# Substitutions in a nanobody against an ester cyclase

The target was an ester cyclase from Bacteroidota: MNTINKESFLREFMHEIWNEKNLEKIEKYIHNQYTIHLDPGDPWQGKTLSRSEFKNRLESGSFEPFPDIHFEITSAIEEEDYVAVTWILTGTNLGKIGEHPPTKRTINTTGITVYHFKDDLINGHTQIFDRKTVMKQLGFI

The starting nanobody, numbered sequentially along its chain, was: QLQLVESGGGLVQAGGSMRLSCAASRNTKYLPMGWHRQAPGKQRELVAKIIRKYTDYADSVKGRFTISRDNTKNTVYLQMNSLKVEDTAVYYCAARPGREPDSYWGQGTQVTVSS

Folding the sequences together gives this model.
């Protein structure tokens, strides 16, 4: 049985969905069940999302608050059914975050995500990133 | 892949108006979009940009030019009023300008303002 190169597949996903916002292509990358295993501070932590719920999380959680959000992958390690990536995240806060109105401030932070694969599709993640730096950059703390 | 095609350029007398259009090959709702221009012998410069509802303009065009978008037509517009000879340039539509190599550019449309 041939398996895909998961690192290359993940890099394409990050580029096409996260950076290019080509949401019509979600089914190309995302399994019909997507579990957020660990992601402290993420309102969806511990939940399993459908593709439509995954799309809604991208829109409401990321693209609306940060329309120019951009991930730069700095390193990637593929092992079995996982791809671990380190990244730099940038964006400008031009939408509401919870009760906070847009600040027009920029964010620049780093993190690590371990993406989980099933059936050659991405079906979840485990993530840690510096949310406190983001809160400071936005002037919330 | 994102393709951008500009149209609407041409010759116009000073004081006149012109509207440029930028047709995109897919929805650009969540992408920063902009117009740049390059006059002969000058560097390409930002003219206007739009991110969601927020717009920004070069000082030289502020009050005269308006950027807008119609997401149902995947089109970004530049309305240019009170045109000056100094506005003569090739105008380029861009998606995510400043994010090379992930920026996308049209081929440009010539705007010539005659006195």
């Amino acid at each position: 049985m041939n398996t895909i190169n998961k690192e290359s597949f993940l890099r394409e996903f990050m580029h096409e969905i996260w950076n290019e916002k080509n949401l019509e292509k979600i089914e190309k990358y995302i399994h019909n069940q997507y579990t957020i295993h660990l992601d402290p501070g993420d309102p969806w932590q511990g939940k399993t999302l459908s593709r439509s719920e995954f799309k809604n999380r991208l829109e409401s959680g990321s693209f609306e608050p940060f329309p120019d959000i951009h991930f730069e992958i700095t390193s990637a390690i593929e092992e079995e059914d996982y791809v671990a990536v380190t990244w730099i995240l940038t964006g400008t806060n031009l939408g509401k975050i919870g009760e906070h109105p847009p600040t027009k401030r920029t964010i620049n932070t780093t993190g690590i995500t371990v993406y989980h694969f099933k059936d050659d599709l991405i079906n979840g993640h485990t993530q840690i990133f510096d949310r406190k730096t983001v809160m400071k950059q936005l002037g919330f703390i | 892949q994102l393709q951008l095609v500009e149209s609407g350029g041409g010759l116009v007398q000073a004081g006149g108006s012109m509207r440029l259009s930028c047709a995109a090959s897919r929805n650009t709702k969540y992408l920063p979009m902009g117009w740049h221009r390059q006059a002969p012998g000058k560097q390409r410069e930002l003219v206007a940009k739009i991110i969601r509802k927020y717009t920004d303009y070069a000082d030289s065009v502020k009050g005269r030019f308006t950027i807008s978008r119609d997401n149902t037509k995947n089109t970004v517009y530049l309305q240019m009023n009170s045109l000056k000879v100094e506005d003569t340039a090739v105008y380029y539509c861009a998606a995510r300008p400043g994010r090379e190599p992930d920026s996308y550019w049209g081929q440009g449309t010539q705007v010539t303002v005659s006195s």

Every structure and effect on binding here was computed by a model, not measured.

## Trial 1: arginine 99 to threonine, tyrosine 104 to asparagine

In the binder's CDR3 loop, Arg99 lay against target His70 and hydrogen-bonded to Thr90, while Tyr104 touched and hydrogen-bonded to target Glu20. The variant was predicted to bind worse than the start. It could not be placed reliably, but the shorter side chains may have fallen short of those partners.

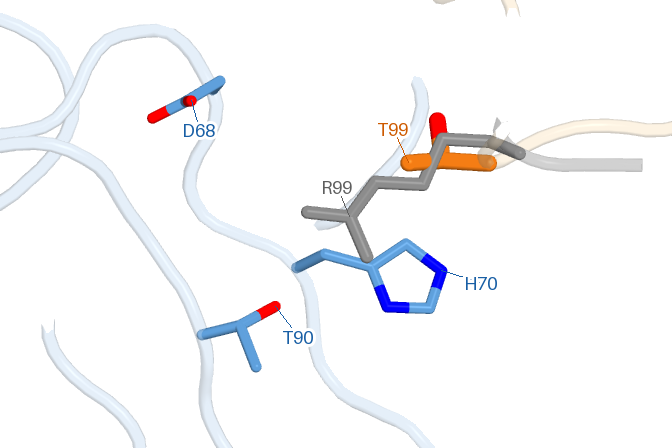
Arginine 99 to threonine near target Asp68, His70 and Thr90, with the old side chain gray, the new one orange and target residues blue. Only one of the repeated predictions is pictured each time, with dashes for its possible hydrogen bonds; some don't hold up in repeat predictions, and the text doesn't count them.

## Trial 2: proline 97 to threonine

Pro97, in CDR3, had no stable contact with the target. Predicted binding was essentially unchanged, and the start remained the running best. Thr97 touched target Glu20, while binder Arg96 exchanged its bonds to Asn19 and Glu20 for a salt bridge to Asp68. Binder Arg99 lost its hydrogen bond to Thr90, so gains and losses perhaps cancelled.

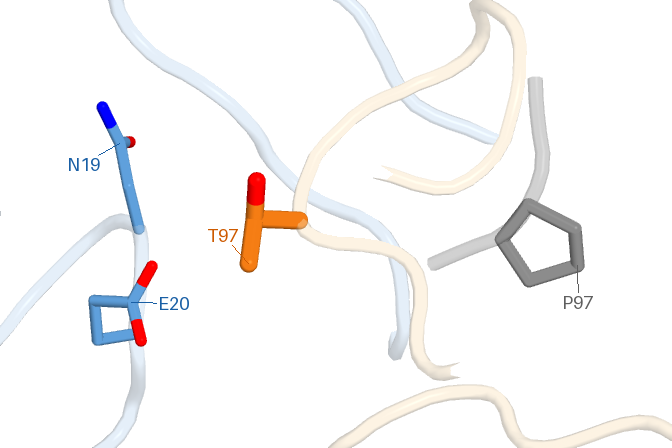
Proline 97 to threonine near target Asn19 and Glu20, with the old binder laid onto the new pose.

## Trial 3: tyrosine 30 to asparagine, arginine 52 to serine

Tyr30 in CDR1 rested against target Lys21, Glu59 and Phe63, hydrogen-bonding to Glu59. Arg52 in CDR2 touched target Pro67 and bonded to the Glu64 backbone. The pair underperformed the running best in silico. No dependable pose emerged, possibly because two small side chains covered too little surface.

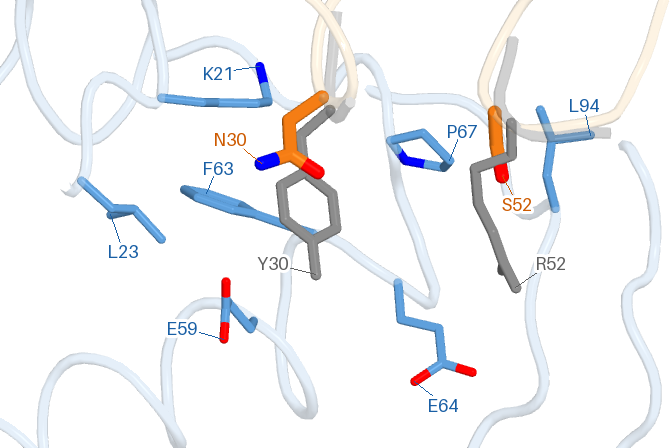
Tyrosine 30 to asparagine and arginine 52 to serine near target Glu59, Phe63, Glu64 and Pro67.

## Trial 4: proline 32 to asparagine, aspartate 102 to threonine

Pro32 in CDR1 touched target Asp68, and Asp102 in CDR3 grazed target His15, Glu20 and His70. The result was a predicted gain, and this variant became the running best.

Neither new residue made a lasting contact, but the binder shifted. Its Pro97 now touched target Glu20 and made a backbone hydrogen bond to Lys21, while its Leu31 left Glu20 and its Arg96 lost bonds to Asn19 and Glu20. Removing a negative charge near Glu20 may have helped, although neither substitution was tested alone.

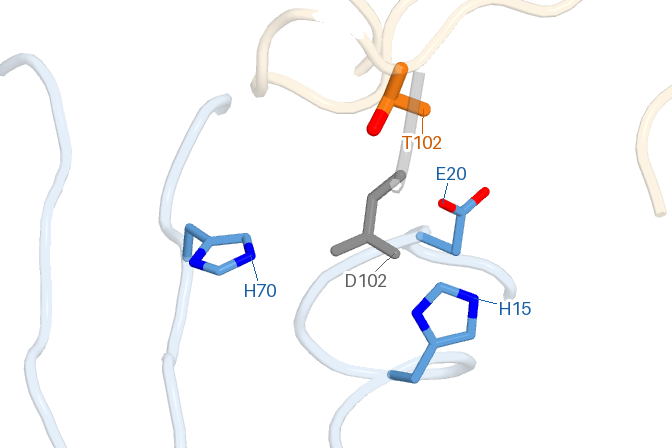
Aspartate 102 to threonine near target His15, Glu20 and His70.

## Trial 5: arginine 26 to glutamine, tyrosine 30 to lysine

Arg26 in CDR1 formed a salt bridge with target Glu20, bonded to the Glu20 and Lys21 backbones and touched Asn22. Binder Tyr30 now also reached target Leu23 and Glu64. By the model, this variant was far less likely to bind. Its placement was uncertain, but lysine may have been a poor stand-in for a ring beside the positive target Lys21.

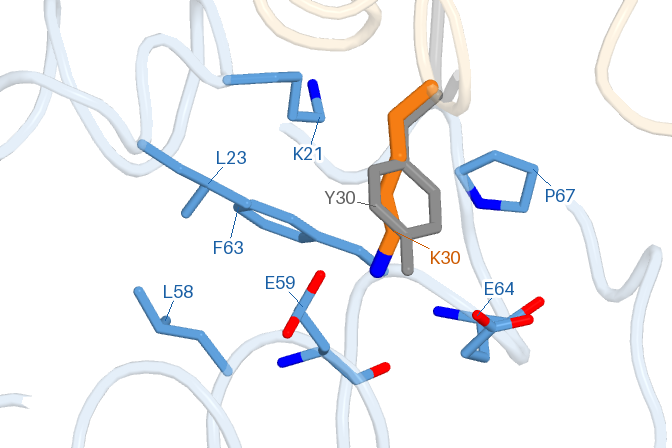
Tyrosine 30 to lysine, laid onto the earlier pose, near target Lys21, Glu59 and Phe63.

## Trial 6: arginine 52 to aspartate, proline 97 to threonine, threonine 102 to tyrosine

Binder Arg52 touched target Pro67 and held Glu64 through a salt bridge and a backbone hydrogen bond. Pro97 met target Glu20 and Lys21, while Thr102 had no regular partner. The substitutions brought a large predicted loss. No trustworthy pose remained; repulsion between Asp52 and target Glu64 was one plausible cause.

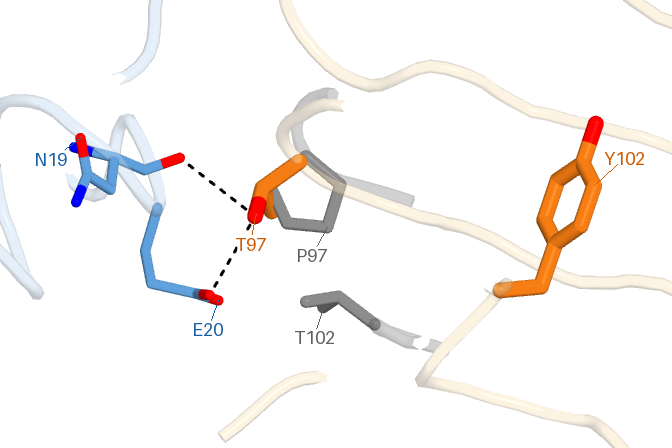
Proline 97 to threonine and threonine 102 to tyrosine near target Asn19 and Glu20.

## Trial 7: arginine 26 to lysine, proline 97 to methionine

Binder Arg26 and Pro97 both engaged target Glu20 and Lys21. Replacing them was expected to reduce affinity sharply. The model found no convincing arrangement. Lysine preserved the charge, so the cause may have been its different shape or methionine's extra length.

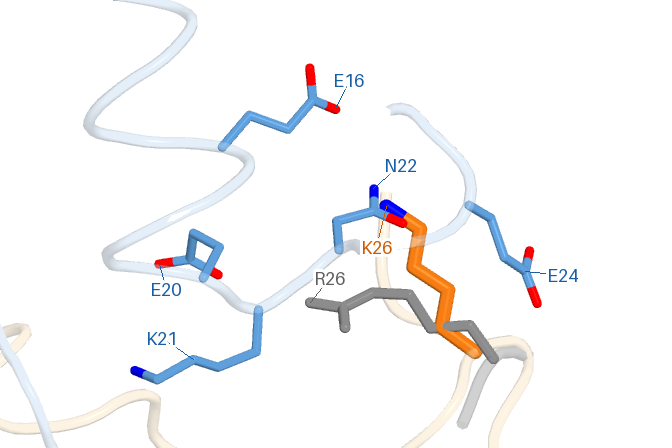
Arginine 26 to lysine, laid onto the earlier pose, near target Glu20, Lys21 and Asn22.

## Trial 8: isoleucine 51 to phenylalanine

Ile51 in CDR2 sat against the nonpolar target residues Pro67 and Leu94. With this single substitution, the binder was predicted to bind far worse. Its pose was unresolved, but since both side chains are hydrophobic, the larger, flat ring probably fitted the patch poorly.

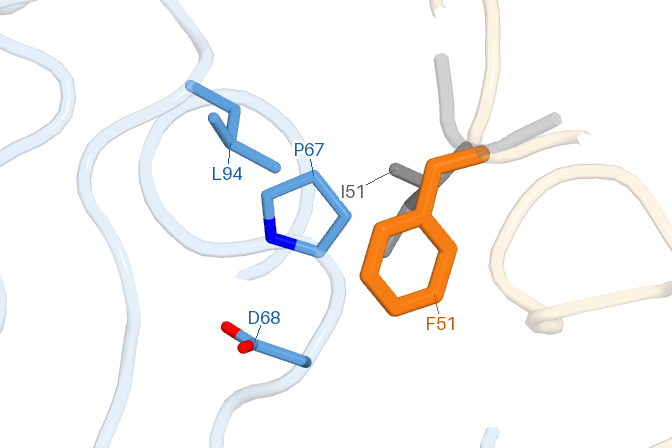
Isoleucine 51 to phenylalanine near target Pro67, Asp68 and Leu94.

## Trial 9: tyrosine 30 to histidine

Binder Tyr30 spanned target Lys21, Leu23, Glu59, Phe63 and Glu64. Histidine underperformed it by a wide margin in silico. Although no new contacts could be assigned, the smaller, more polar ring probably could not reproduce both the packing and the hydrogen bond to Glu59.

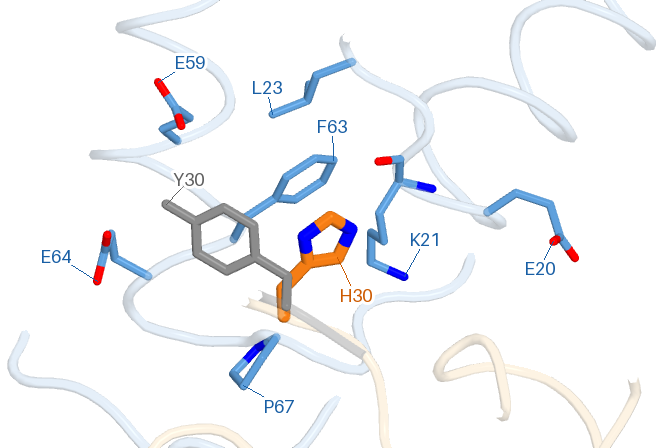
Tyrosine 30 to histidine, laid onto the earlier pose, near target Lys21, Glu59 and Phe63.

## Trial 10: proline 97 to tyrosine, tyrosine 104 to serine

Both CDR3 residues leaned on target Glu20, with Tyr104 also hydrogen-bonding to it. A large predicted loss followed, and the binder had no well-defined position. Crowding at 97, loss of the tyrosine at 104, or both could have been responsible.

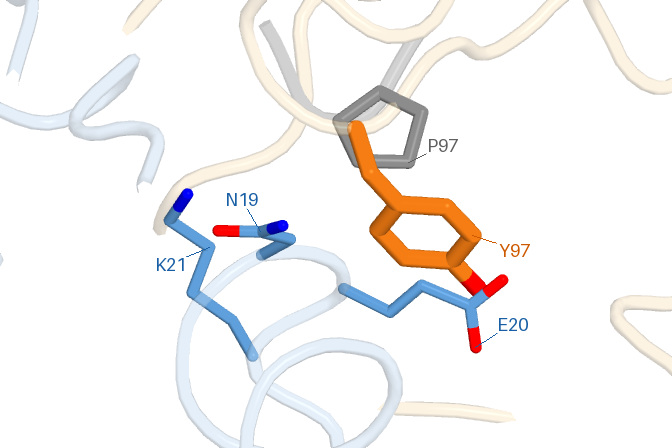
Proline 97 to tyrosine near target Asn19, Glu20 and Lys21.

## Trial 11: arginine 52 to leucine, proline 97 to tyrosine, arginine 99 to tyrosine

Binder Arg52 contacted target Glu64 and Pro67, Pro97 met Glu20 and Lys21, and Arg99 touched His70. The model judged the variant much less likely to bind and could not settle on a pose. Removing positive charges facing an acidic surface may have hurt, as may the added bulk at 97.

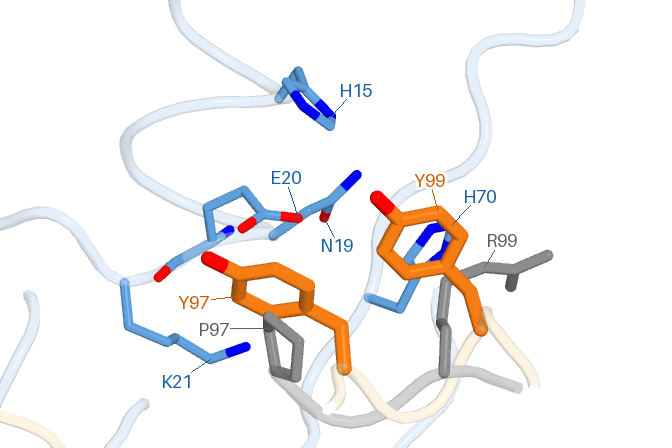
Proline 97 to tyrosine and arginine 99 to tyrosine, laid onto the earlier pose, near target Glu20 and His70.

## Trial 12: tyrosine 30 to arginine, arginine 99 to glutamine

Binder Tyr30 covered the patch around target Phe63, and Arg99 rested on target His70. These substitutions were expected to reduce affinity greatly. There was no reliable structure to inspect, but trial 9 suggested that losing Tyr30 might have been enough.

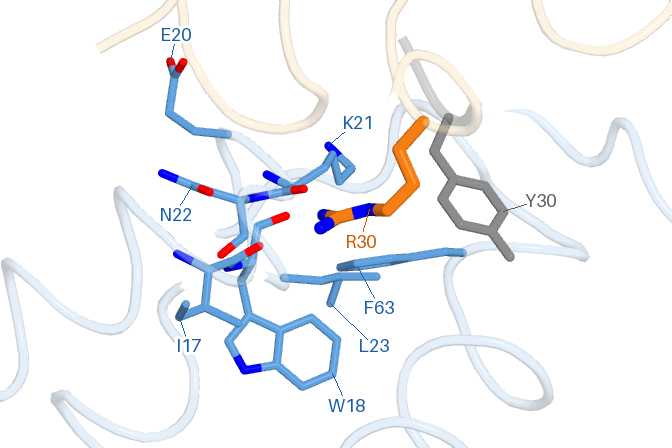
Tyrosine 30 to arginine, laid onto the earlier pose, near target Lys21, Leu23 and Phe63.

## Trial 13: proline 97 to threonine

In the running best, still that of trial 4, Pro97 touched target Glu20 and bonded through its backbone to Lys21. The threonine variant was predicted to bind better and was carried forward. Thr97 kept both contacts and added a hydrogen bond to Glu20. The same substitution had been neutral in trial 2, so its value probably depended on the shifted pose.

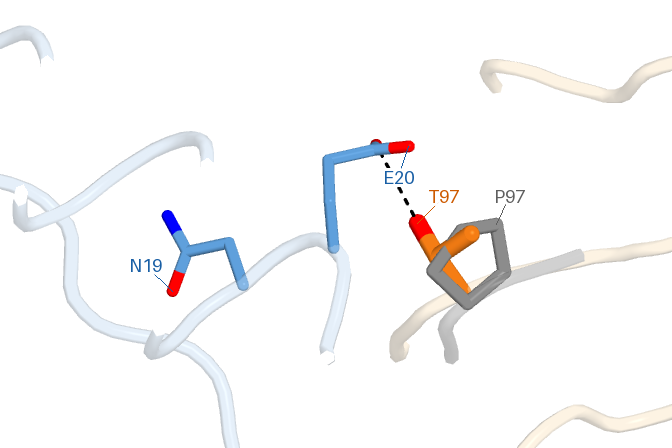
Proline 97 to threonine near target Asn19 and Glu20.

## Trial 14: threonine 97 to serine

Binder Thr97 lay against target Glu20 and hydrogen-bonded to both Glu20 and Lys21. Serine gave a predicted loss, so threonine stayed. Ser97 retained the Glu20 contacts but lost the backbone bond to Lys21. Threonine's extra methyl group may have helped hold the loop in shape.

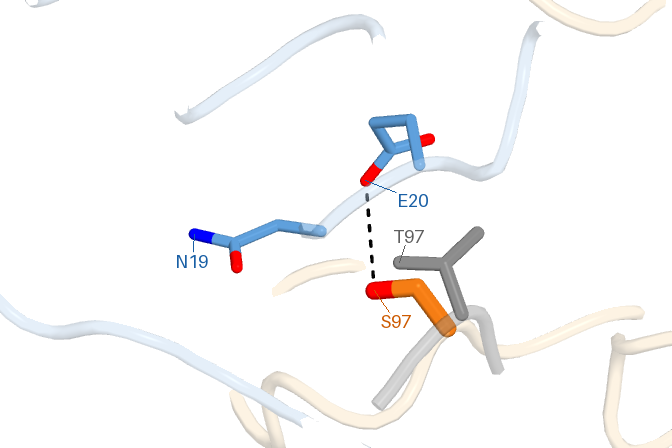
Threonine 97 to serine near target Asn19 and Glu20.

## Trial 15: arginine 26 to tyrosine, tyrosine 54 to isoleucine

Binder Arg26 engaged target Glu20 and Asn22, while Tyr54 in CDR2 lay across target Leu94 and Lys104. The variant was predicted to bind far worse. Its geometry was uncertain, and either the lost salt bridge at 26 or the lost ring at 54 could have contributed.

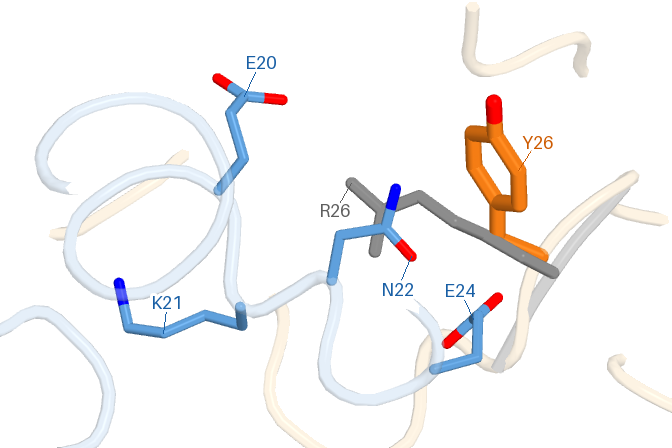
Arginine 26 to tyrosine, laid onto the earlier pose, near target Glu20 and Asn22.

## Trial 16: tyrosine 30 to phenylalanine, threonine 97 to aspartate

Binder Tyr30 hydrogen-bonded to target Glu59 within a patch now extending to Pro67, and Thr97 bonded to target Glu20 and Lys21. This pair heavily underperformed in silico, leaving no credible pose. Phenylalanine lacks the hydroxyl for Glu59, and aspartate could repel Glu20, so either might explain the result.

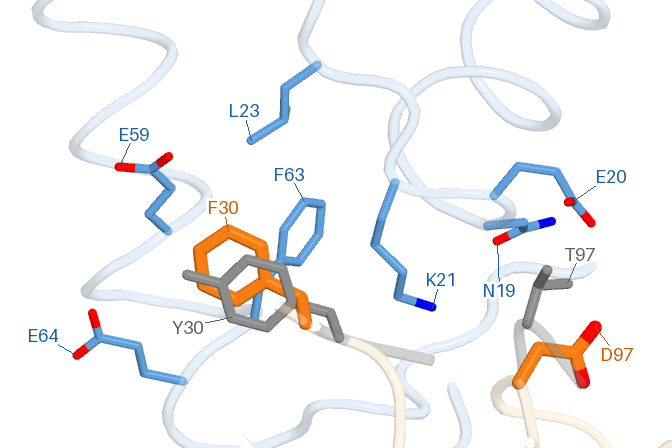
Tyrosine 30 to phenylalanine and threonine 97 to aspartate near target Glu20, Glu59 and Phe63.

## Trial 17: arginine 26 to tyrosine, asparagine 32 to proline, threonine 102 to tyrosine

Binder Arg26 touched target Asn22 and held Glu20 by a salt bridge and a backbone hydrogen bond. Asn32 and Thr102 had no consistent partners. The variant outperformed the running best in silico and replaced it.

Tyr26 kept arginine's contacts except the salt bridge, Pro32 again met target Asp68, and Tyr102 found no stable partner. Binder Leu31 regained Glu20, Thr97 reached Asn19 but lost its hydrogen bond to Glu20, and Tyr30 left Pro67. Improved packing may have outweighed these losses, though no single substitution could be credited. The tolerance of Tyr26 here suggested that replacing Tyr54 had caused the loss in trial 15.

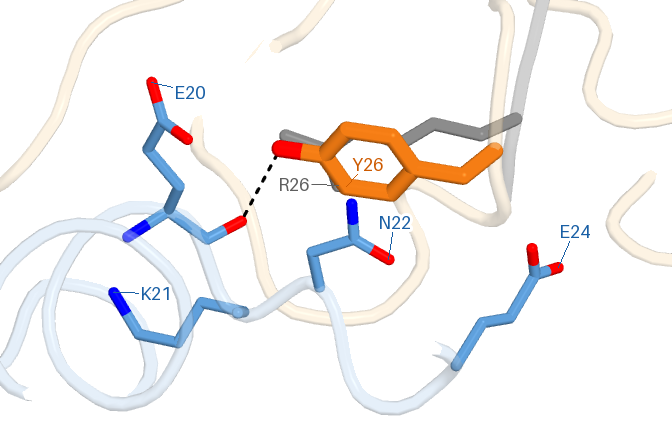
Arginine 26 to tyrosine near target Glu20, Lys21 and Asn22.

## What this target wants from a binder

The best design overall came from trial 17: QLQLVESGGGLVQAGGSMRLSCAASYNTKYLPMGWHRQAPGKQRELVAKIIRKYTDYADSVKGRFTISRDNTKNTVYLQMNSLKVEDTAVYYCAARTGREPYSYWGQGTQVTVSS

It differed from the start by arginine 26 to tyrosine, proline 97 to threonine and aspartate 102 to tyrosine. It was predicted to bind far better than the start, with moderate confidence in the modelled interface.

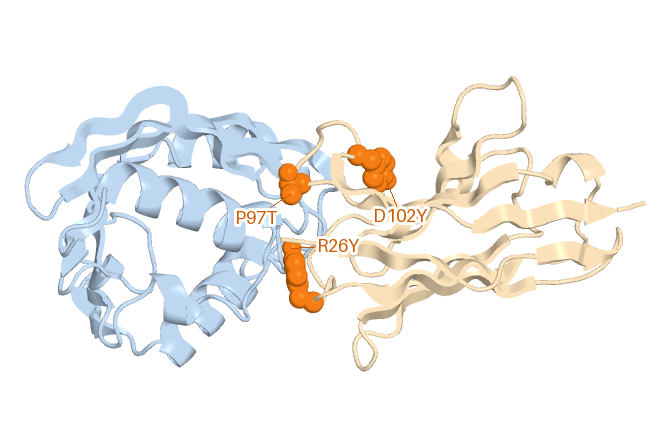
The final complex, with the target pale blue, the binder pale orange and side chains that differ from the start as orange spheres.

The predictions favored tyrosine at binder position 30, where it covered the patch around target Phe63 and, in the final design, hydrogen-bonded to Glu59 and Glu64. In CDR2, they favored isoleucine over phenylalanine at 51, against target Pro67 and Leu94. Arg52 beside target Glu64 and Tyr54 across Leu94 and Lys104 also appeared worth keeping, though both were only replaced alongside other residues.

Around target Glu20, the preferred binder combined Tyr26, Leu31, a small branched threonine at 97 and Tyr104, which hydrogen-bonded to His15 and Glu20. A positive charge at 26 was not required. Binder Pro32 added contact with target Asp68, whereas the contacts did not explain any role for Tyr102.

The predictions argued most directly against histidine at 30, phenylalanine at 51 and serine at 97. Less directly, they disfavored the other replacements of Tyr30, bulk at 97, smaller side chains at 52, 54 and 104, and acidic residues facing target Glu20 or Glu64.